# Designing a minibinder for a Mycobacteriales protein

The target is the pyridoxamine 5'-phosphate oxidase putative domain-containing protein from Mycobacteriales.

Target sequence: MINEREWTQARLVTRRAVRSCLHCSIASVNADGSAHVTPIGSLLLGSLGRGIYFDVFNARLSANVDRCPDVTILAVDSGPMLWSRALMRGRFSRPPGIRLVGAVGPQRSSSPDEIARFHRTVGPLLRTKGGAAAWASLTRVRDVRVDRIETIRMGSLTP

Starting binder: SELIRRVERLARRVWPDDPATAAAIAYNALNPKTKFFGFFALYADAKSDDDRRLAVELYREMLS

The predicted pose of the binder on its target:
């Protein structure tokens, strides 16, 4: 299914998405079948095909995934160095965007270990006003199962 | 607003069989931190010259 190389790339792009634009996007399914997109600042990928996000202040997303757990997550590395190098060289050295397709589990209380791992991942960003605000409360979490990874094509700039 | 609706409609034309991707890309096109990625994706995967021109037009409106 998902191989280690794909997963390593997904973890990198996801971390850079959070560091460069303070969010990834989760698409969930509304009651009428349409998609609802929620920004989340706390996606953390772990072992192969697995991750978490802290599910706080996301009432529509939470209601949607309680009814239909299927999600698509879009992570975008908006880092200026990645983009300027790609434009100068005519090619991205790594994908600037990925889709993670899968499902999420029921809401549960987060553990101290999960909070500690997330804090280590974002590191000094916690000391900024944006980071402190974005990650003020990490009390609830959902497990993420990633079944499929797809890169977002950028025409000839992506392999 | 009208810009939001036009971006969302274009995304649905580019990904008619994948509404989750269309919605996610439209959201990112409308977000100041990811707008270049979002509009580039719309342009690169557009299936007609009219939709490519529309992606450029909408990006210019986002900048103004």
């Amino acid at each position: 299914m998902i191989n280690e190389r794909e997963w390593t790339q997904a973890r990198l792009v996801t971390r850079r998405a959070v560091r460069s634009c303070l969010h990834c996007s989760i698409a969930s399914v509304n009651a009428d079948g349409s998609a609802h997109v929620t920004p989340i600042g706390s996606l953390l990928l772990g072992s192969l095909g697995r991750g978490i996000y802290f599910d706080v202040f996301n009432a529509r997303l939470s209601a949607n995934v309680d009814r239909c757990p299927d999600v698509t997550i879009l992570a975008v590395d908006s880092g200026p160095m990645l983009w300027s190098r790609a434009l100068m060289r005519g090619r991205f050295s790594r994908p600037p965007g990925i889709r993670l397709v899968g499902a999420v589990g029921p809401q549960r209380s987060s553990s101290p270990d999960e909070i500690a791992r997330f804090h280590r991942t974002v590191g000094p960003l916690l000391r900024t006003k944006g980071g402190a605000a974005a990650w003020a409360s990490l009390t609830r979490v959902r497990d993420v199962r990633v079944d499929r990874i797809e890169t977002i094509r950028m025409g000839s700039l992506t392999p | 607003s009208e810009l939001i609706r036009r971006v969302e409609r274009l995304a649905r034309r580019v990904w008619p069989d994948d509404p989750a991707t269309a919605a996610a890309i439209a959201y990112n096109a409308l977000n100041p931190k990811t707008k270049f990625f979002g509009f580039f994706a719309l342009y690169a995967d557009a299936k007609s010259d009219d939709d490519r021109r529309l992606a450029v037009e909408l990006y210019r409106e986002m900048l103004s």

All structures and binding effects here come from computation, not from experiment.

## 1. What does F36L do in the binder's third helix?

It is predicted to strengthen binding, and this variant becomes the parent, the design that later steps build on. Leucine rests against target W83, as phenylalanine does, and binder A20 gains a contact with target T72. An aromatic ring seems unnecessary here.

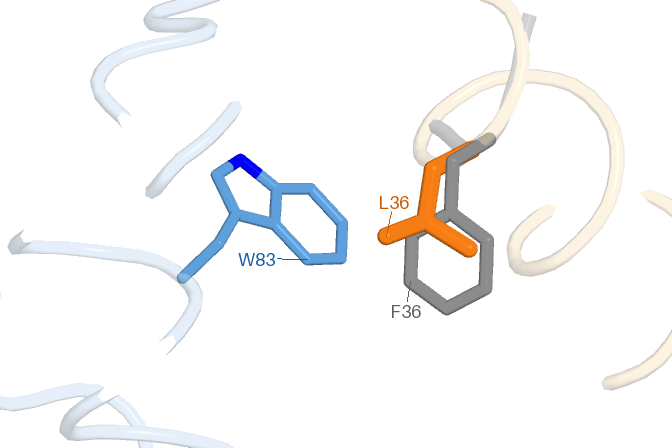
F36L beside target W83, with the old side chain gray, the new one orange and the target blue. In every panel, a dashed line is a polar contact in that particular model; only those that persist from model to model count as bonds in the text.

## 2. How does the loop mutation T34L fare?

It is far inferior by the score, so the parent stays. Binder T34 sits against target C21 and V76, whereas the leucine variant cannot be placed reliably on the target. The larger side chain may fit this loop poorly.

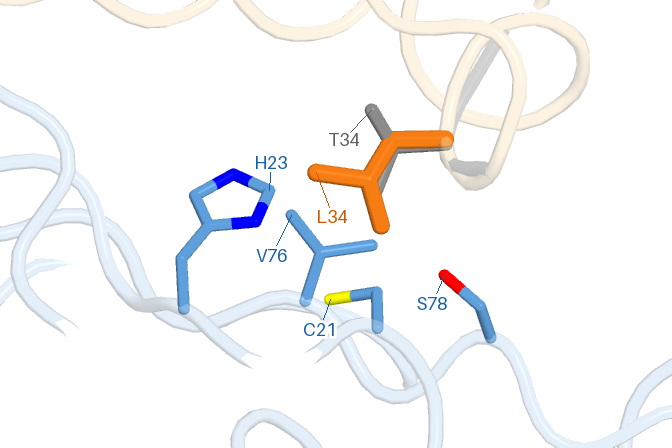
T34L overlaid on the parent's pose, with target C21, H23, V76 and S78.

## 3. What happens when D18S and Y27T come together?

Predicted binding weakens sharply, and both are dropped. The parent's loop residue D18 forms a salt bridge with target R99, while its Y27, in helix 2, lies against target H23, V37 and P39. The variant has no dependable binding mode. Losing the charge, the ring or both could be responsible.

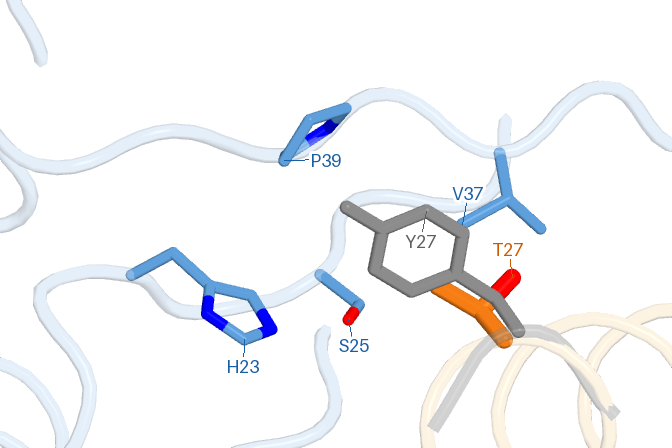
Y27T on the parent's pose, near target H23, S25, V37 and P39.

## 4. What comes of pairing K33L with F37K?

The pair is predicted to weaken binding greatly and is set aside. The binder's loop residue K33 touches target C21 and makes a backbone hydrogen bond to S78. Binder F37, in helix 3, nestles among target L74, V76, W83, P96, G97, I152 and M154. The variant's placement is uncertain, plausibly because this greasy pocket disfavors a charge, though K33L may contribute.

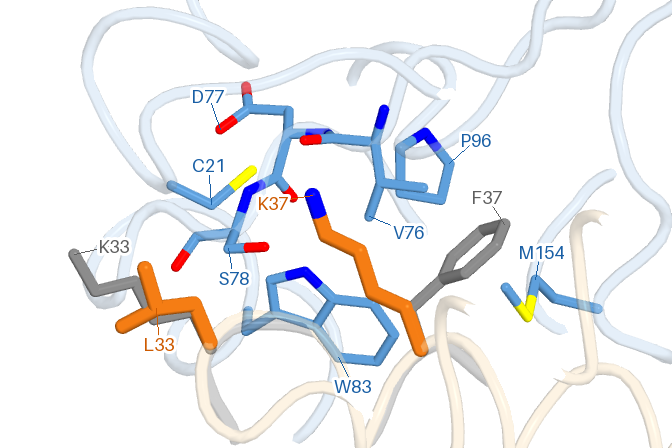
F37K and K33L superimposed on the parent's pose, with target residues including C21, S78, W83 and M154.

## 5. How does A24L affect the binder?

It is far superior by the score and gives the new parent. In helix 2, alanine touches only target L74, but leucine also reaches S25, I26, A27, V37 and T72. Filling this mostly nonpolar space probably outweighs the contacts lost by binder A20 and I25, with target T72 and L74 respectively. Binder Y27 also trades target H23 for S25.

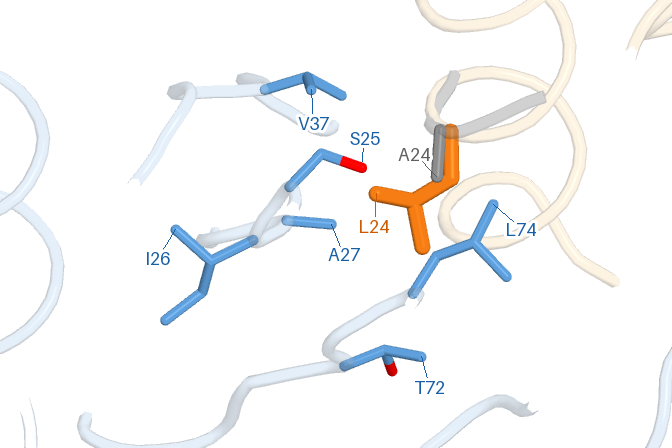
A24L among target S25, I26, A27, V37, T72 and L74.

## 6. What is the effect of D45E in helix 3?

Predicted binding is essentially unchanged, and the parent keeps D45. Aspartate only grazes target R153, and glutamate grazes R153 and G155. The longer acid finds no firm partner.

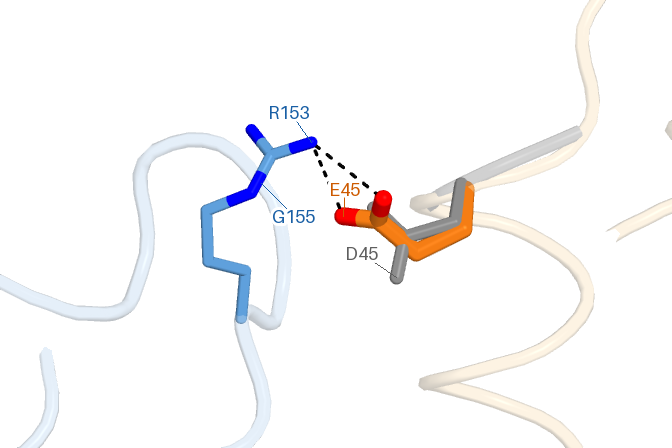
D45E with target R153 and G155.

## 7. What does T34L do now that the parent carries L24?

It is predicted to weaken binding markedly, so T34 stays. This time leucine is modelled against target C21 and V76, like threonine. However, binder Y27 loses target P39, and the hydrogen bonds from binder N28 and K33 to target S25 and S78 disappear. Extra bulk in the loop seems to unsettle neighboring interactions.

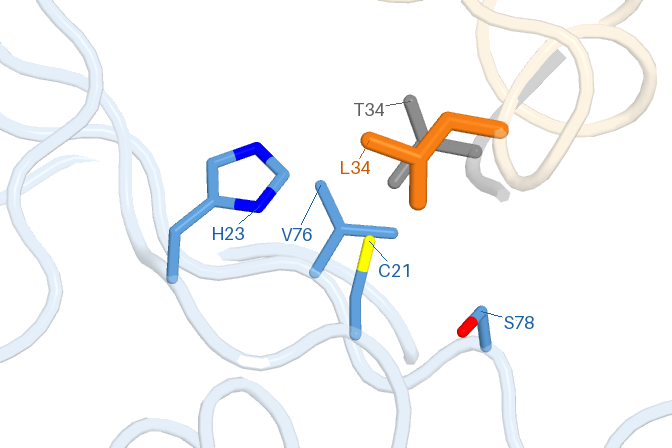
T34L beside target C21, H23, V76 and S78.

## 8. How do Y27E and F37Y compare with the parent?

Together they are much inferior by the score, and neither is kept. No trustworthy arrangement of the complex emerges. Glutamate replaces a ring lying on target S25, V37 and P39, while tyrosine brings a hydroxyl to the nonpolar pocket around binder F37. Either could be costly.

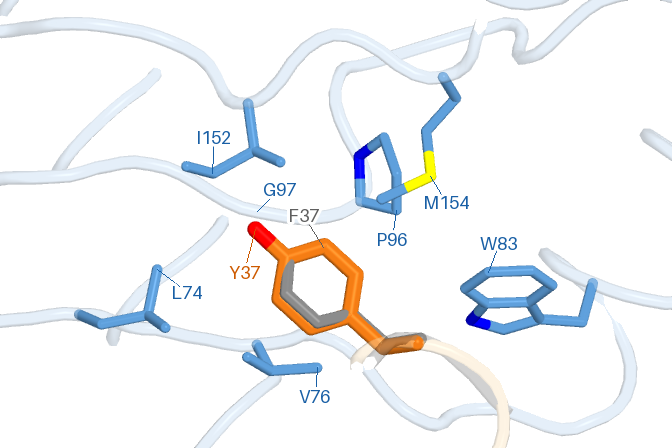
F37Y laid over the parent's pose, with target residues including L74, V76, W83 and M154.

## 9. What follows from A20V in helix 2?

The mutation is predicted to weaken binding and is discarded. Alanine skims target A27, A35 and T72, whereas valine presses on T72. Meanwhile, binder T21 loses its packing against target R99, and binder L24 loses target I26. One firmer contact apparently comes at the expense of others.

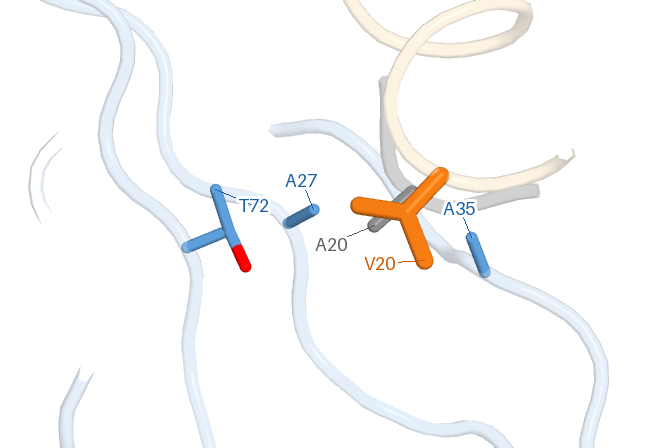
A20V near target A27, A35 and T72.

## 10. How does P19A play out?

By the score it is level with the parent, which keeps P19. Both residues, at the start of helix 2, merely brush target A35, so this side chain probably contributes little to the interface.

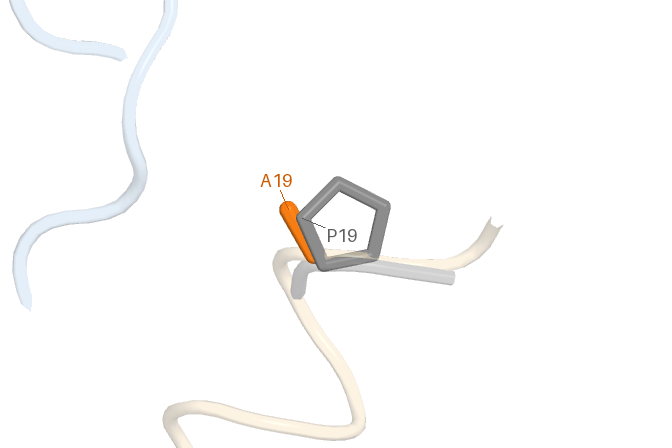
P19A, with no target residue near enough to draw.

## 11. What do D18E and F37W do together?

They are predicted to weaken binding substantially, and the parent stands. Binder E18 keeps the salt bridge to target R99 but lies near the like-charged target E150. Binder W37 touches the same pocket residues as phenylalanine. Repulsion or a crowded pocket could explain the loss, but this step cannot separate them.

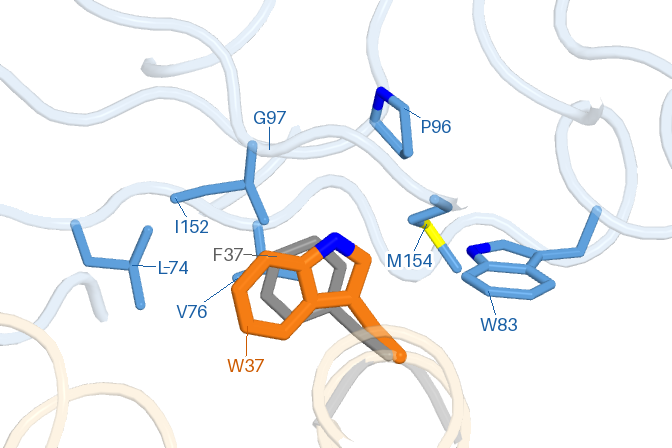
F37W amid target L74, V76, W83, P96, G97, I152 and M154.

## 12. What does F37E do on its own?

The variant is far inferior by the score and is not carried forward. With glutamate replacing the ring, the binder has no well-defined position on the target. Burying an acid among nonpolar residues is probably costly, as is giving up the ring's packing.

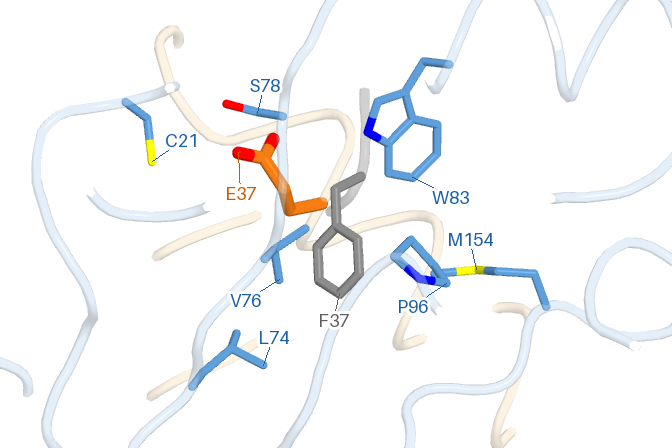
F37E with target residues including L74, V76, W83 and M154.

## 13. How does the loop mutation N31Q compare?

It makes no appreciable difference to predicted binding, so N31 remains. Asparagine only just reaches target H23, and glutamine holds no consistent contact, suggesting a peripheral position.

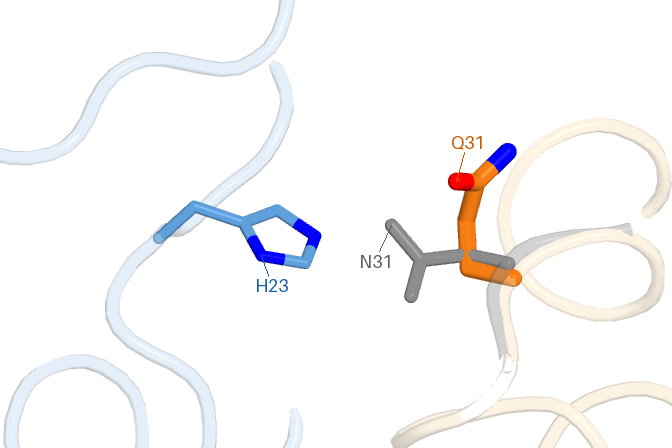
N31Q near target H23.

## 14. What results from L36F with F37D?

Binding is predicted to weaken severely, and both are dropped. The variant cannot be positioned with confidence. L36F undoes step 1 beside target W83, while F37D assigns another acid to the nonpolar pocket. Step 12 makes the acid the likelier main cause, though neither mutation is isolated here.

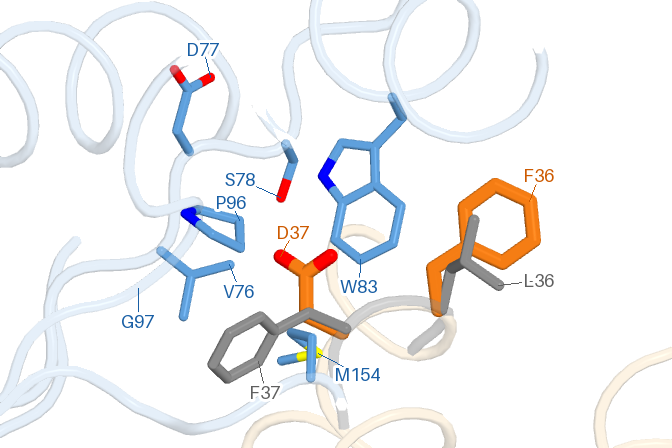
F37D and L36F overlaid on the parent's pose, with target residues including V76, W83, P96 and M154.

## 15. How does the binder respond to T21E and Y27H?

The result is greatly inferior by the score, leaving the parent in place. Binder T21, in helix 2, packs against target R99 and hydrogen-bonds to it. Glutamate could in principle pair with that arginine, yet no reliable complex is predicted. Its length, or the smaller, more polar histidine beside target V37 and P39, may be at fault.

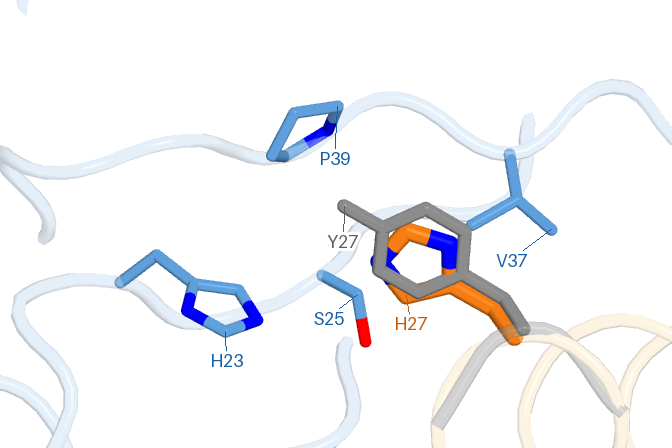
Y27H on the parent's pose, beside target H23, S25, V37 and P39.

## 16. What do F40M and D45N do in helix 3?

They are predicted to strengthen binding, and both are kept. Binder M40 retains phenylalanine's contacts with target W83 and M154 but gives up L87 and L157. Binder N45 hydrogen-bonds to the backbone of target R153, a residue that aspartate hardly reaches. The new bond or methionine's flexibility may help, but neither can be credited alone.

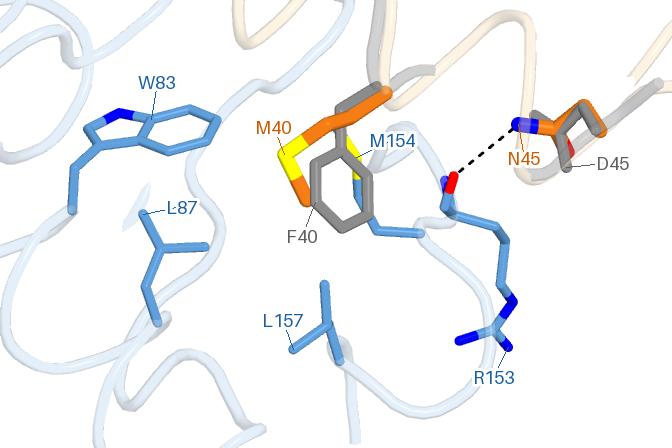
F40M and D45N with target W83, L87, R153, M154 and L157.

## What this target wants from a binder

The best design overall carries A24L, F36L, F40M and D45N. It is far superior to the start by the score, and its interface is predicted with confidence.

Final binder: SELIRRVERLARRVWPDDPATAALIAYNALNPKTKLFGFMALYANAKSDDDRRLAVELYREMLS

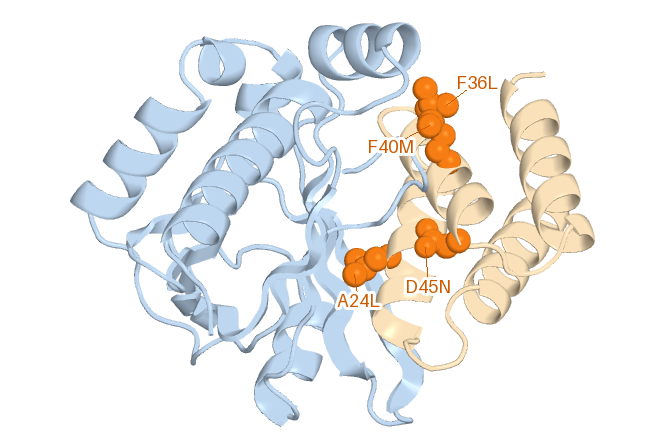
The whole final complex, with the target pale blue, the binder pale orange and side chains that differ from the start as orange spheres.

The predictions favor two hydrophobic anchors on the binder: leucine at 24, reaching across target S25, I26, A27, V37, T72 and L74, and phenylalanine at 37, in the pocket lined by target V76, W83 and M154. Binder L36 and M40 add nonpolar packing against target W83. Binder Y27 also looks worth keeping, although it is only ever replaced alongside another mutation.

Around these anchors, the favored design makes polar links from binder D18 and T21 to target R99, from binder N28 to target S25, from the backbone of binder K33 to target S78, and from binder N45 to the backbone of target R153.

Binder positions 19 and 31 tolerate the replacements tried. The predictions argue against a charge at 37, and against enlarging binder A20 to valine or T34 to leucine, where added bulk appears to cost contacts elsewhere.